Nanobody variants against UhpA

The target is the transcriptional regulatory protein UhpA: MSAGGDAGSAGPGGRTGGTGVAAAGETEARRIRLLVADDEHLIRGALVALLGLEPDIEVVATAENGRIAIEQAAEHLPDVCLLDLEMPEADGLEAAARILAAHSTRVVIVTRHARPGVLRRALASKVSGFVPKSTPAEELADVIRTVAAGKRYVDPEIAATALSAERCPLTERELDVVRHSRSTLSVQQIADRLHLAPGTVRNYLSSAMTKLDAASRHEAAERAWEQGWI

The starting design is a nanobody (VHH): QVQLVESGGGLVQPGGSLRLSCVDSRSDPDIIFRNWYRQAPGKERELVAALTIFGRTKYADSVKGRFTISRDNAKNTVYLQMRDLKPEDTAVYYCNLFFSDPWTPSPWGQGTQVTVSS

Here is the predicted structure of the unmutated complex.
Amino acid sequence: MSAGGDAGSAGPGGRTGGTGVAAAGETEARRIRLLVADDEHLIRGALVALLGLEPDIEVVATAENGRIAIEQAAEHLPDVCLLDLEMPEADGLEAAARILAAHSTRVVIVTRHARPGVLRRALASKVSGFVPKSTPAEELADVIRTVAAGKRYVDPEIAATALSAERCPLTERELDVVRHSRSTLSVQQIADRLHLAPGTVRNYLSSAMTKLDAASRHEAAERAWEQGWI
Amino acid sequence: QVQLVESGGGLVQPGGSLRLSCVDSRSDPDIIFRNWYRQAPGKERELVAALTIFGRTKYADSVKGRFTISRDNAKNTVYLQMRDLKPEDTAVYYCNLFFSDPWTPSPWGQGTQVTVSS
């Protein structure tokens, strides 16, 4: 359940932070509990160090992949999960979906690059924030504060890239088959994995190739990948 | 109902300047950035400039150093100051708002034409 936004308390460009310095005997504001997940050790360490300098943010857990992020979120119950999109075991969107289904935490996705269709699907999700990995730590801290307060934030360049996404002409079944066509799997192997007859797989491939104006299943898969539909 | 009204476009010679304005009829704490897009004939709409709720500005590489986005909160007006205009800047310019609430559609204005020709 998202808490109702506290509308109208900050002007444009304003910051929603706690008081700067507490005097002895004053009540200190609760810190935002943050999980940081990124498969690159040096990047993860830098994020922990830089975000840990913020007086109102506490990094309570780290993860090197999506599976560990899901486990750490369940154990530590952070206010915000900062997840790299491109992680092994479970990517950041898959990890976000599982975390959001189980907990009342908020998720910010950080991405180095993303294909337009991937960003469009991500923006349709319950994820609360989307920023480039190149985002300066100071701006990232502001995003974390915004998301922790119950608001959604999307970097303008990510929003613009998602708007450029072409609508996918393939059905969900055609996409399933095309995803498996990026590998060296035979039609029979694809059919076995999807629990379909081989003739049905061939029909989906033929339909996808026609819709994408592709001369082969591999060309169809490559075009779908470039668009971010798979 | 949100309505965006762009103005300030027109015909200008290369090297000239224009200031575009966009009046949004409200102050809304759920707006997380305000921006300008442009669309040249036969081209996709592209982001030109954005002003975030943190007061940060972002610009397309093609306009950096020549264009400036700003806002007058008292007038609920977003500006795009364009200097050193080039023929490739010819396009319809649109302002746009993006909201934190995913159920609030991001509105588009009608656009204002900017034409740069000698």
């Amino acid at each position: 359940m998202s808490a109702g936004g506290d509308a109208g308390s900050a002007g444009p460009g304003g910051r929603t932070g706690g008081t700067g310095v507490a005097a002895a005997g004053e009540t200190e504001a609760r810190r935002i509990r943050l999980l940081v997940a990124d498969d690159e050790h040096l990047i993860r360490g830098a994020l922990v160090a830089l975000l840990g300098l913020e007086p109102d943010i506490e990094v309570v857990a780290t993860a090197e992949n999506g599976r560990i992020a899901i486990e750490q979120a369940a154990e530590h119950l952070p206010d915000v999960c900062l997840l790299d999109l491109e992680m092994p075991e479970a990517d950041g969107l898959e990890a976000a979906a599982r975390i959001l289904a189980a907990h009342s935490t908020r998720v910010v996705i950080v991405t180095r690059h993303a294909r337009p269709g991937v960003l469009r699907r991500a923006l349709a999700s319950k994820v609360s924030g989307f920023v480039p990995k190149s985002t300066p730590a100071e701006e990232l801290a502001d995003v974390i504060r915004t998301v922790a307060a119950g608001k959604r934030y999307v970097d303008p360049e990510i929003a613009a890239t998602a708007l450029s996404a072409e609508r996918c002409p393939l059905t969900e079944r055609e996409l399933d088959v095309v995803r498996h066509s990026r590998s060296t799997l035979s039609v029979q192997q694809i059919a076995d994995r999807l629990h379909l007859a081989p003739g049905t797989v061939r029909n989906y491939l033929s339909s996808a190739m026609t819709k994408l104006d592709a001369a082969s299943r591999h060309e169809a898969a490559e075009r779908a990948w470039e668009q971010g539909w798979i | 109902q949100v309505q965006l009204v762009e103005s300030g476009g027109g015909l200008v010679q290369p090297g000239g300047s224009l200031r575009l304005s966009c009046v949004d009829s409200r102050s809304d704490p759920d707006i997380i950035f305000r921006n300008w897009y442009r669309q040249a004939p036969g081209k996709e709409r592209e982001l030109v400039a954005a002003l975030t709720i943190f007061g940060r500005t972002k610009y397309a590489d093609s306009v950096k150093g020549r264009f400036t986005i700003s806002r007058d909160n008292a007038k609920n007006t977003v500006y795009l100051q364009m200097r050193d205009l080039k023929p490739e800047d010819t396009a319809v310019y649109y302002c746009n708002l993006f909201f934190s609430d995913p159920w609030t559609p991001s509105p588009w204005g009608q656009g204002t034409q900017v034409t740069v020709s000698s």

Residues are numbered sequentially along each chain, without an antibody numbering scheme. All structures and binding effects described here are computed, and none is measured.

The nanobody sits across the target's Lys151–Asp155 loop and the helices beside it. Its CDR1 and CDR3 lie against that loop, CDR2 reaches the helix carrying Glu138, Glu139 and Asp142, and the framework rests on the helix running from Pro156 to Leu163. Every mutation is in the binder, and each variant is compared with the baseline, the best design so far.

1. Problem: What does p.Phe33Ile+p.Ile53Phe, in CDR1 and CDR2, do to the starting design? Solution: The pair is expected to hurt. Binder Phe33 originally packs against target Pro156 and Ala159, while Ile53 only grazes target Thr146. The variant cannot be placed reliably, so its contacts are unknown and neither mutation can be blamed individually.

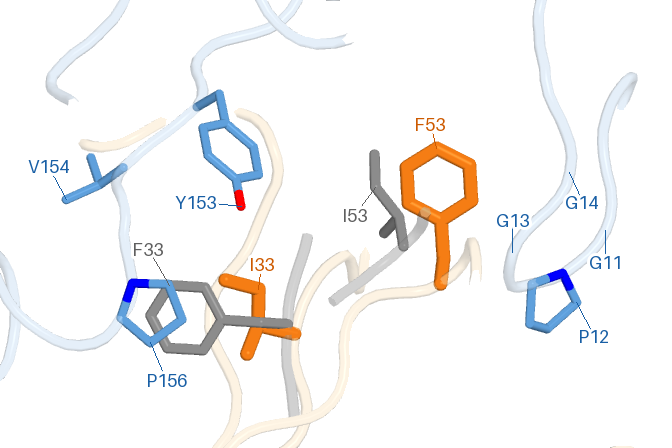
Close-up of p.Phe33Ile+p.Ile53Phe laid onto the baseline pose near Tyr153, Val154 and Pro156, with old side chains gray, new ones orange and target residues blue. In every panel, a dashed line is a polar contact in that particular model; some don't hold up in repeat predictions, and the text doesn't count them.

2. Problem: How does p.Lys58Asn in CDR2 fare? Solution: It underperforms in silico. Binder Lys58 forms salt bridges with target Glu139 and Asp155. No dependable pose emerges for the variant, but a shorter, neutral asparagine probably cannot replace that charge pairing.

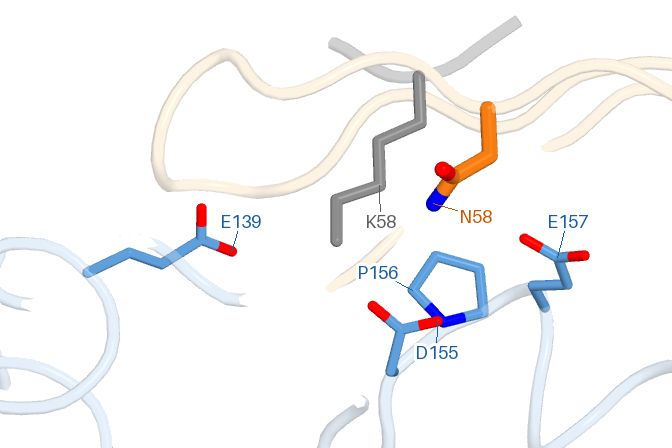
Close-up of p.Lys58Asn with target Glu139, Asp155, Pro156 and Glu157.

3. Problem: What follows from p.Ser100Val in CDR3? Solution: This mutation is expected to hurt. Binder Ser100 lies against target Arg152, and the valine variant's position is uncertain. A branched side chain may fit poorly where the small, polar serine sits.

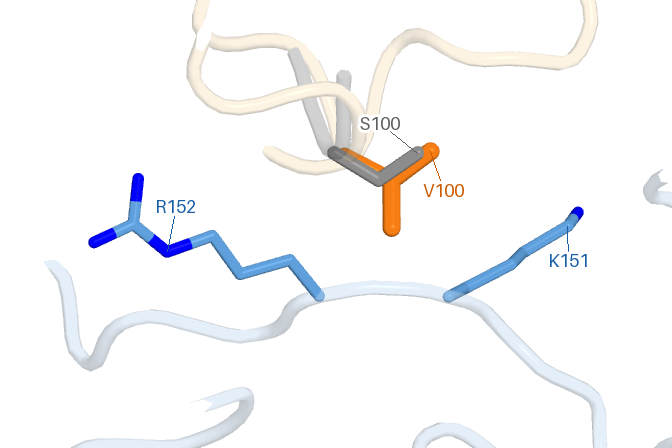
Close-up of p.Ser100Val laid onto the baseline pose beside target Lys151 and Arg152.

4. Problem: What is the effect of p.Ile53Asn in CDR2? Solution: In silico, the variant underperforms. Binder Ile53 makes only marginal contact with target Thr146, and the variant has no trustworthy pose, so contacts do little to explain the result. A short, polar side chain may be a poor match here.

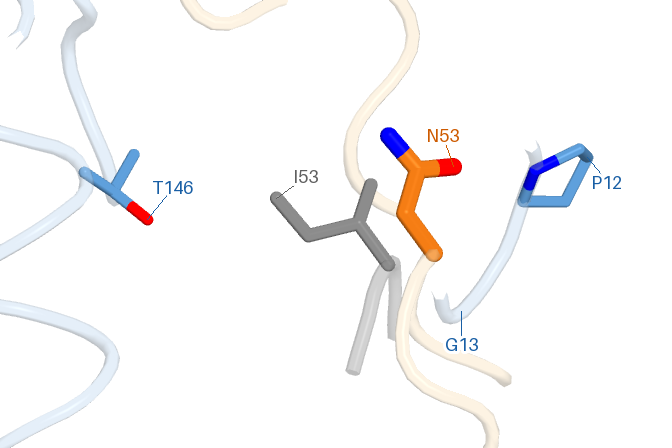
Close-up of p.Ile53Asn laid onto the baseline pose near target Pro12, Gly13 and Thr146.

5. Problem: How does p.Phe33Leu+p.Ser100Thr compare with the baseline? Solution: Together they are expected to hurt. They replace the binder's ring against target Pro156 and Ala159 and add a methyl group beside target Arg152. With the binding geometry unresolved, either change or both could be responsible.

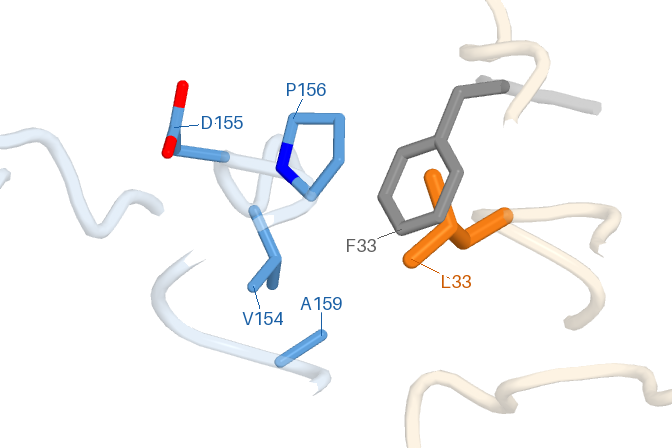
Close-up of p.Phe33Leu with target Val154, Asp155, Pro156 and Ala159.

6. Problem: What is the effect of p.Ile53Met in CDR2? Solution: It outperforms the baseline by a wide margin in silico. Where isoleucine brushes target Thr146, methionine packs against both Thr146 and Tyr153. Its longer, flexible, nonpolar chain plausibly reaches surface that isoleucine and asparagine cannot. Elsewhere, binder Ser100 gains a hydrogen bond to the backbone of target Arg152. This variant becomes the baseline.

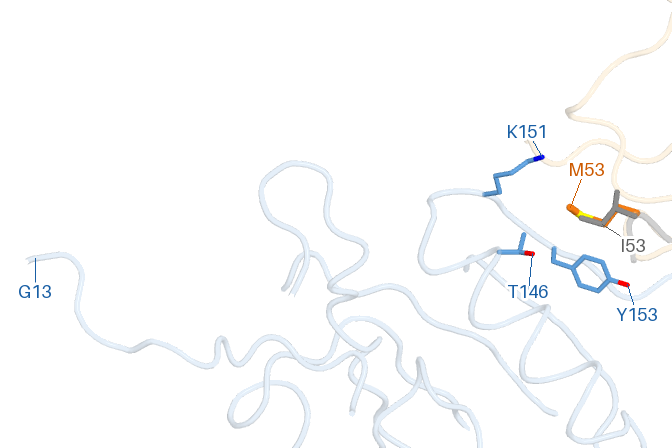
Close-up of p.Ile53Met with target Thr146, Lys151 and Tyr153.

7. Problem: With Met53 in place, what does p.Phe33Met do? Solution: It is expected to hurt badly. Binder Phe33 rests on target Pro156 and Ala159, whereas the methionine variant yields no reliable pose. Rings often stack well against proline, so shape may matter more here than hydrophobicity alone.

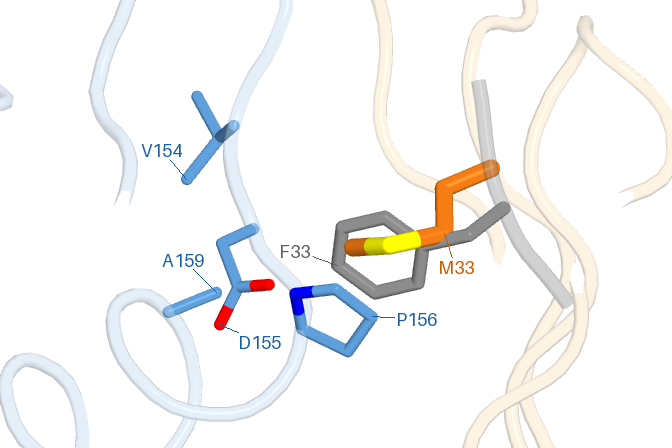
Close-up of p.Phe33Met with target Val154, Asp155, Pro156 and Ala159.

8. Problem: How does p.Arg56Lys in CDR2 fare? Solution: The variant underperforms severely in silico. In the baseline, binder Arg56 packs against target Glu139 and forms a salt bridge with Asp142. How the lysine variant sits is unclear. It keeps the positive charge, which suggests that arginine's reach or flat guanidinium group matters too.

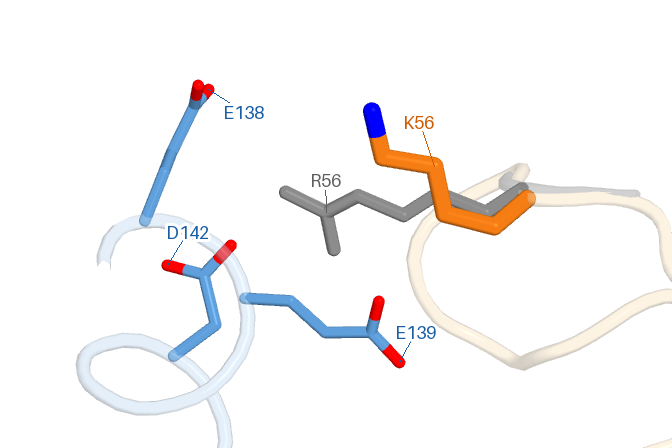
Close-up of p.Arg56Lys with target Glu138, Glu139 and Asp142.

9. Problem: What follows from p.Phe33Trp in CDR1? Solution: This change is expected to hurt greatly, and it leaves the binder's placement in doubt. Tryptophan is aromatic too, but its fused rings may be too large for the space that binder Phe33 occupies against target Pro156 and Ala159.

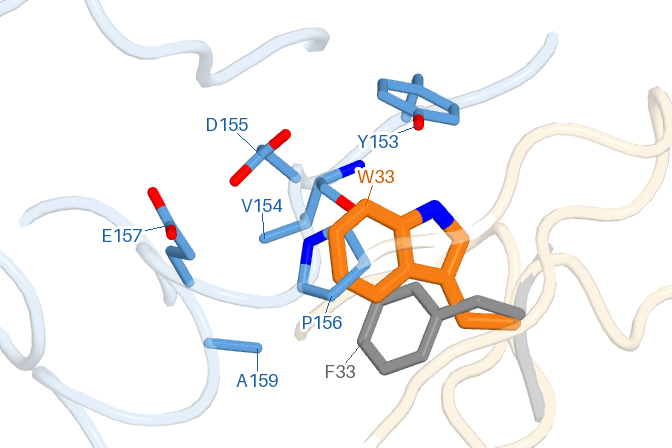
Close-up of p.Phe33Trp laid onto the baseline pose near target Val154, Pro156 and Ala159.

10. Problem: What does p.Phe54Leu in CDR2 do? Solution: In silico it underperforms by a long way. Binder Phe54 packs against target Asp142, Val143 and Tyr153. The variant's contacts cannot be established, but leucine probably covers less of this patch than a broad ring does.

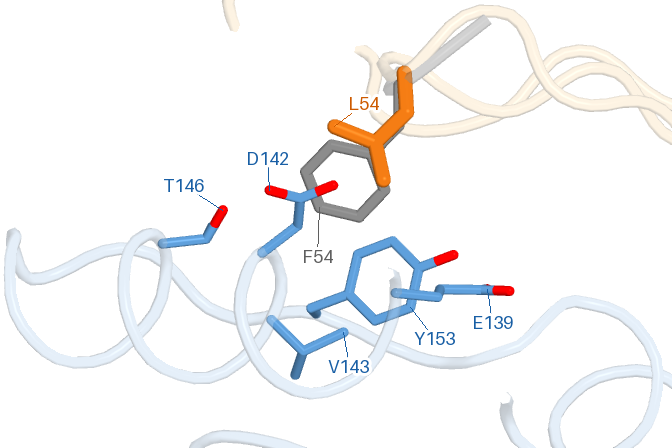
Close-up of p.Phe54Leu laid onto the baseline pose near target Asp142, Val143 and Tyr153.

11. Problem: What about p.Phe54Lys? Solution: It is expected to hurt substantially. Lysine could in principle pair with target Asp142, but no credible pose supports that. Giving up the ring's packing on target Val143 and Tyr153 likely costs more than a charge can repay.

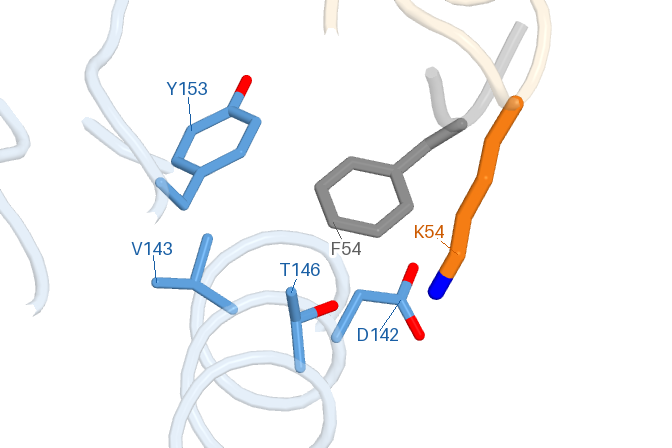
Close-up of p.Phe54Lys laid onto the baseline pose near target Asp142, Val143 and Tyr153.

12. Problem: How does p.Phe54Ile compare with the baseline? Solution: It heavily underperforms in silico, again without a settled pose. Isoleucine, leucine and lysine all lack a ring, which suggests that the patch around target Val143 and Tyr153 favors an aromatic partner.

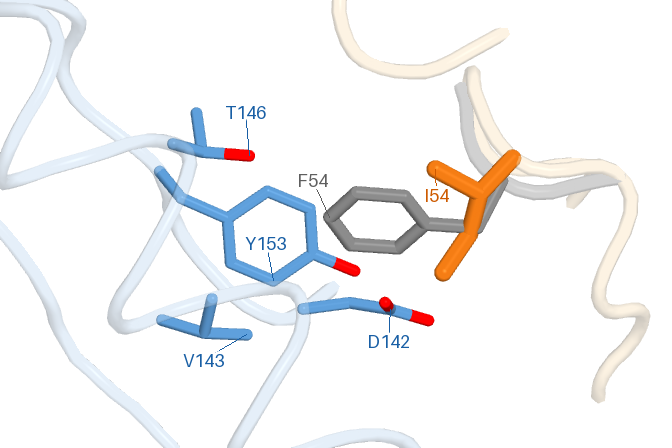
Close-up of p.Phe54Ile laid onto the baseline pose near target Asp142, Val143 and Tyr153.

13. Problem: What is the effect of p.Asp30Glu+p.Phe33Leu in CDR1? Solution: The combination is expected to hurt a great deal. Binder Asp30 only skims target Lys151, while Phe33 lies on Pro156 and Ala159. The new arrangement is undetermined. Losing the ring is a plausible cause, given p.Phe33Met, but neither mutation is tested alone.

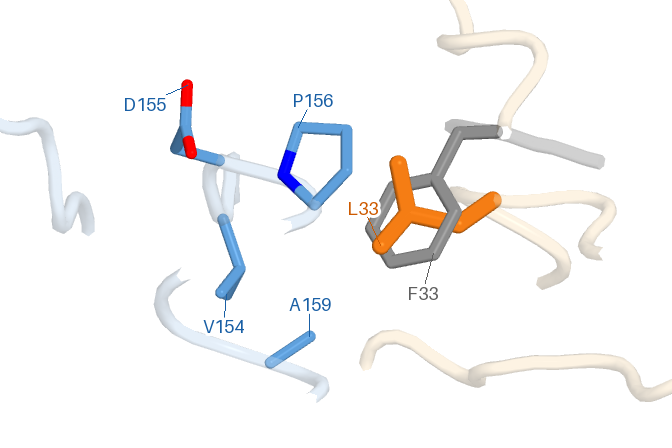
Close-up of p.Phe33Leu with target Val154, Asp155, Pro156 and Ala159.

14. Problem: How does p.Phe98Ile+p.Ser100Leu in CDR3 fare? Solution: The pair underperforms sharply in silico. In the baseline, binder Phe98 packs against target Val154 and Ala159, and Ser100 hydrogen-bonds to the backbone of Arg152. Isoleucine lacks the ring and leucine lacks the hydroxyl. Either loss could matter, and the variant gives no usable pose.

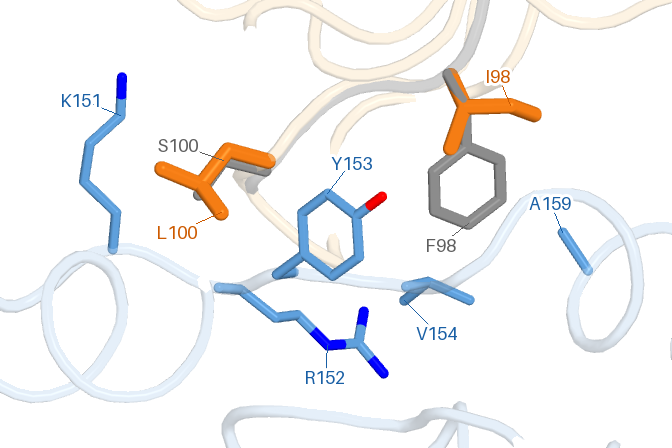
Close-up of p.Phe98Ile+p.Ser100Leu laid onto the baseline pose near target Arg152, Val154 and Ala159.

15. Problem: What follows from p.Pro102Thr in CDR3? Solution: It is expected to help greatly. Binder Pro102 packs against target Arg152, which threonine hardly reaches, so the benefit probably lies elsewhere. The backbones of binder Ser100 and Asp101 now hydrogen-bond to Arg152, and Phe33 gains packing on target Val154. Meanwhile, Ser100 loses its earlier bond to the Arg152 backbone, and binder Tyr37 and Trp108 lose contact with target Leu163. Removing proline's constraint may let CDR3 settle into a better shape. The new baseline carries Met53 and Thr102.

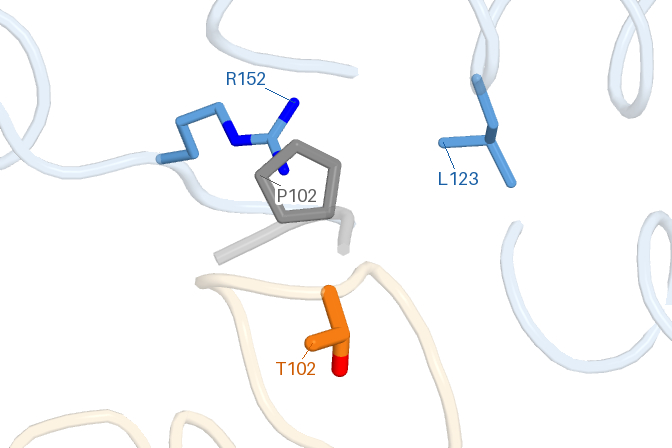
Close-up of p.Pro102Thr with target Leu123 and Arg152.

16. Problem: What does p.Phe33His+p.Trp103Phe, in CDR1 and CDR3, do? Solution: This variant outperforms the baseline in silico, and both mutations are kept. Binder His33 still packs against target Pro156 and trades phenylalanine's packing on Val154 and Ala159 for a hydrogen bond to the Val154 backbone. A compact ring with a polar nitrogen may suit this spot. Binder Phe103 retains tryptophan's packing on target Leu123, Arg152, Tyr153 and Val154 and adds Phe130, but loses contact with Ser128 and a hydrogen bond to the Leu123 backbone. Binder Ser100 regains its bond to the Arg152 backbone, while its packing on Arg152 and the bonds from the Ser100 and Asp101 backbones disappear. Neither mutation can be credited separately.

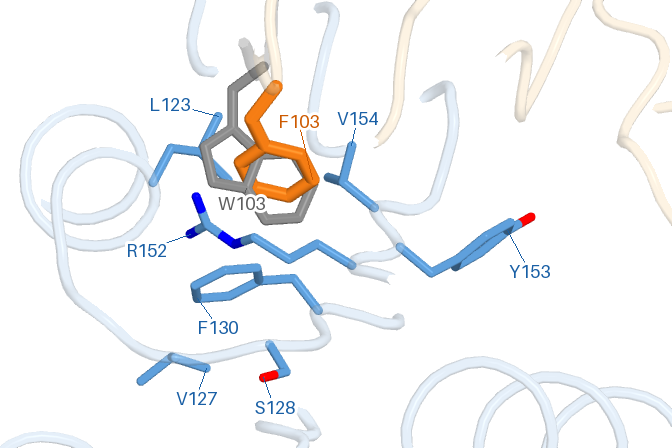
Close-up of p.Trp103Phe with target Leu123, Ser128, Phe130, Arg152, Tyr153 and Val154.

The best design overall carries p.Phe33His+p.Ile53Met+p.Pro102Thr+p.Trp103Phe. It far outperforms the starting design in silico, and its interface is predicted with confidence.

Its sequence is: QVQLVESGGGLVQPGGSLRLSCVDSRSDPDIIHRNWYRQAPGKERELVAALTMFGRTKYADSVKGRFTISRDNAKNTVYLQMRDLKPEDTAVYYCNLFFSDTFTPSPWGQGTQVTVSS

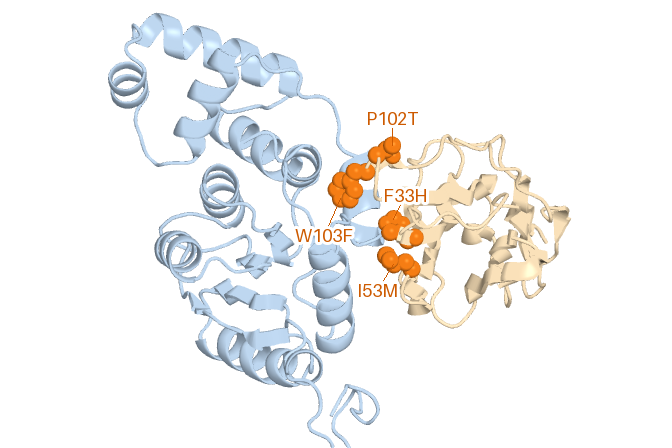
The whole final complex, with the target pale blue, the binder pale orange and side chains that differ from the start shown as orange spheres.

Against UhpA, the predictions favor a binder that covers the Arg152–Pro156 stretch with well-sized rings and backbone-directed hydrogen bonds. Binder position 33 suits phenylalanine or histidine against target Pro156, and position 54 suits phenylalanine against Val143 and Tyr153. Methionine at 53 extends the packing across target Thr146 and Tyr153. The target's acidic Glu139, Asp142 and Asp155 are best met by binder Arg56 and Lys58. In CDR3, serine is favored at 100 and threonine over proline at 102, with aromatic residues at 98 and 103 lying against target Val154.

The predictions argue against ringless or oversized side chains at binder position 33, ringless ones at 54, asparagine at 53 or 58, lysine at 56 and added bulk at 100. Binder Glu44 also lies near the like-charged target Glu166, a possible repulsion that no variant tests.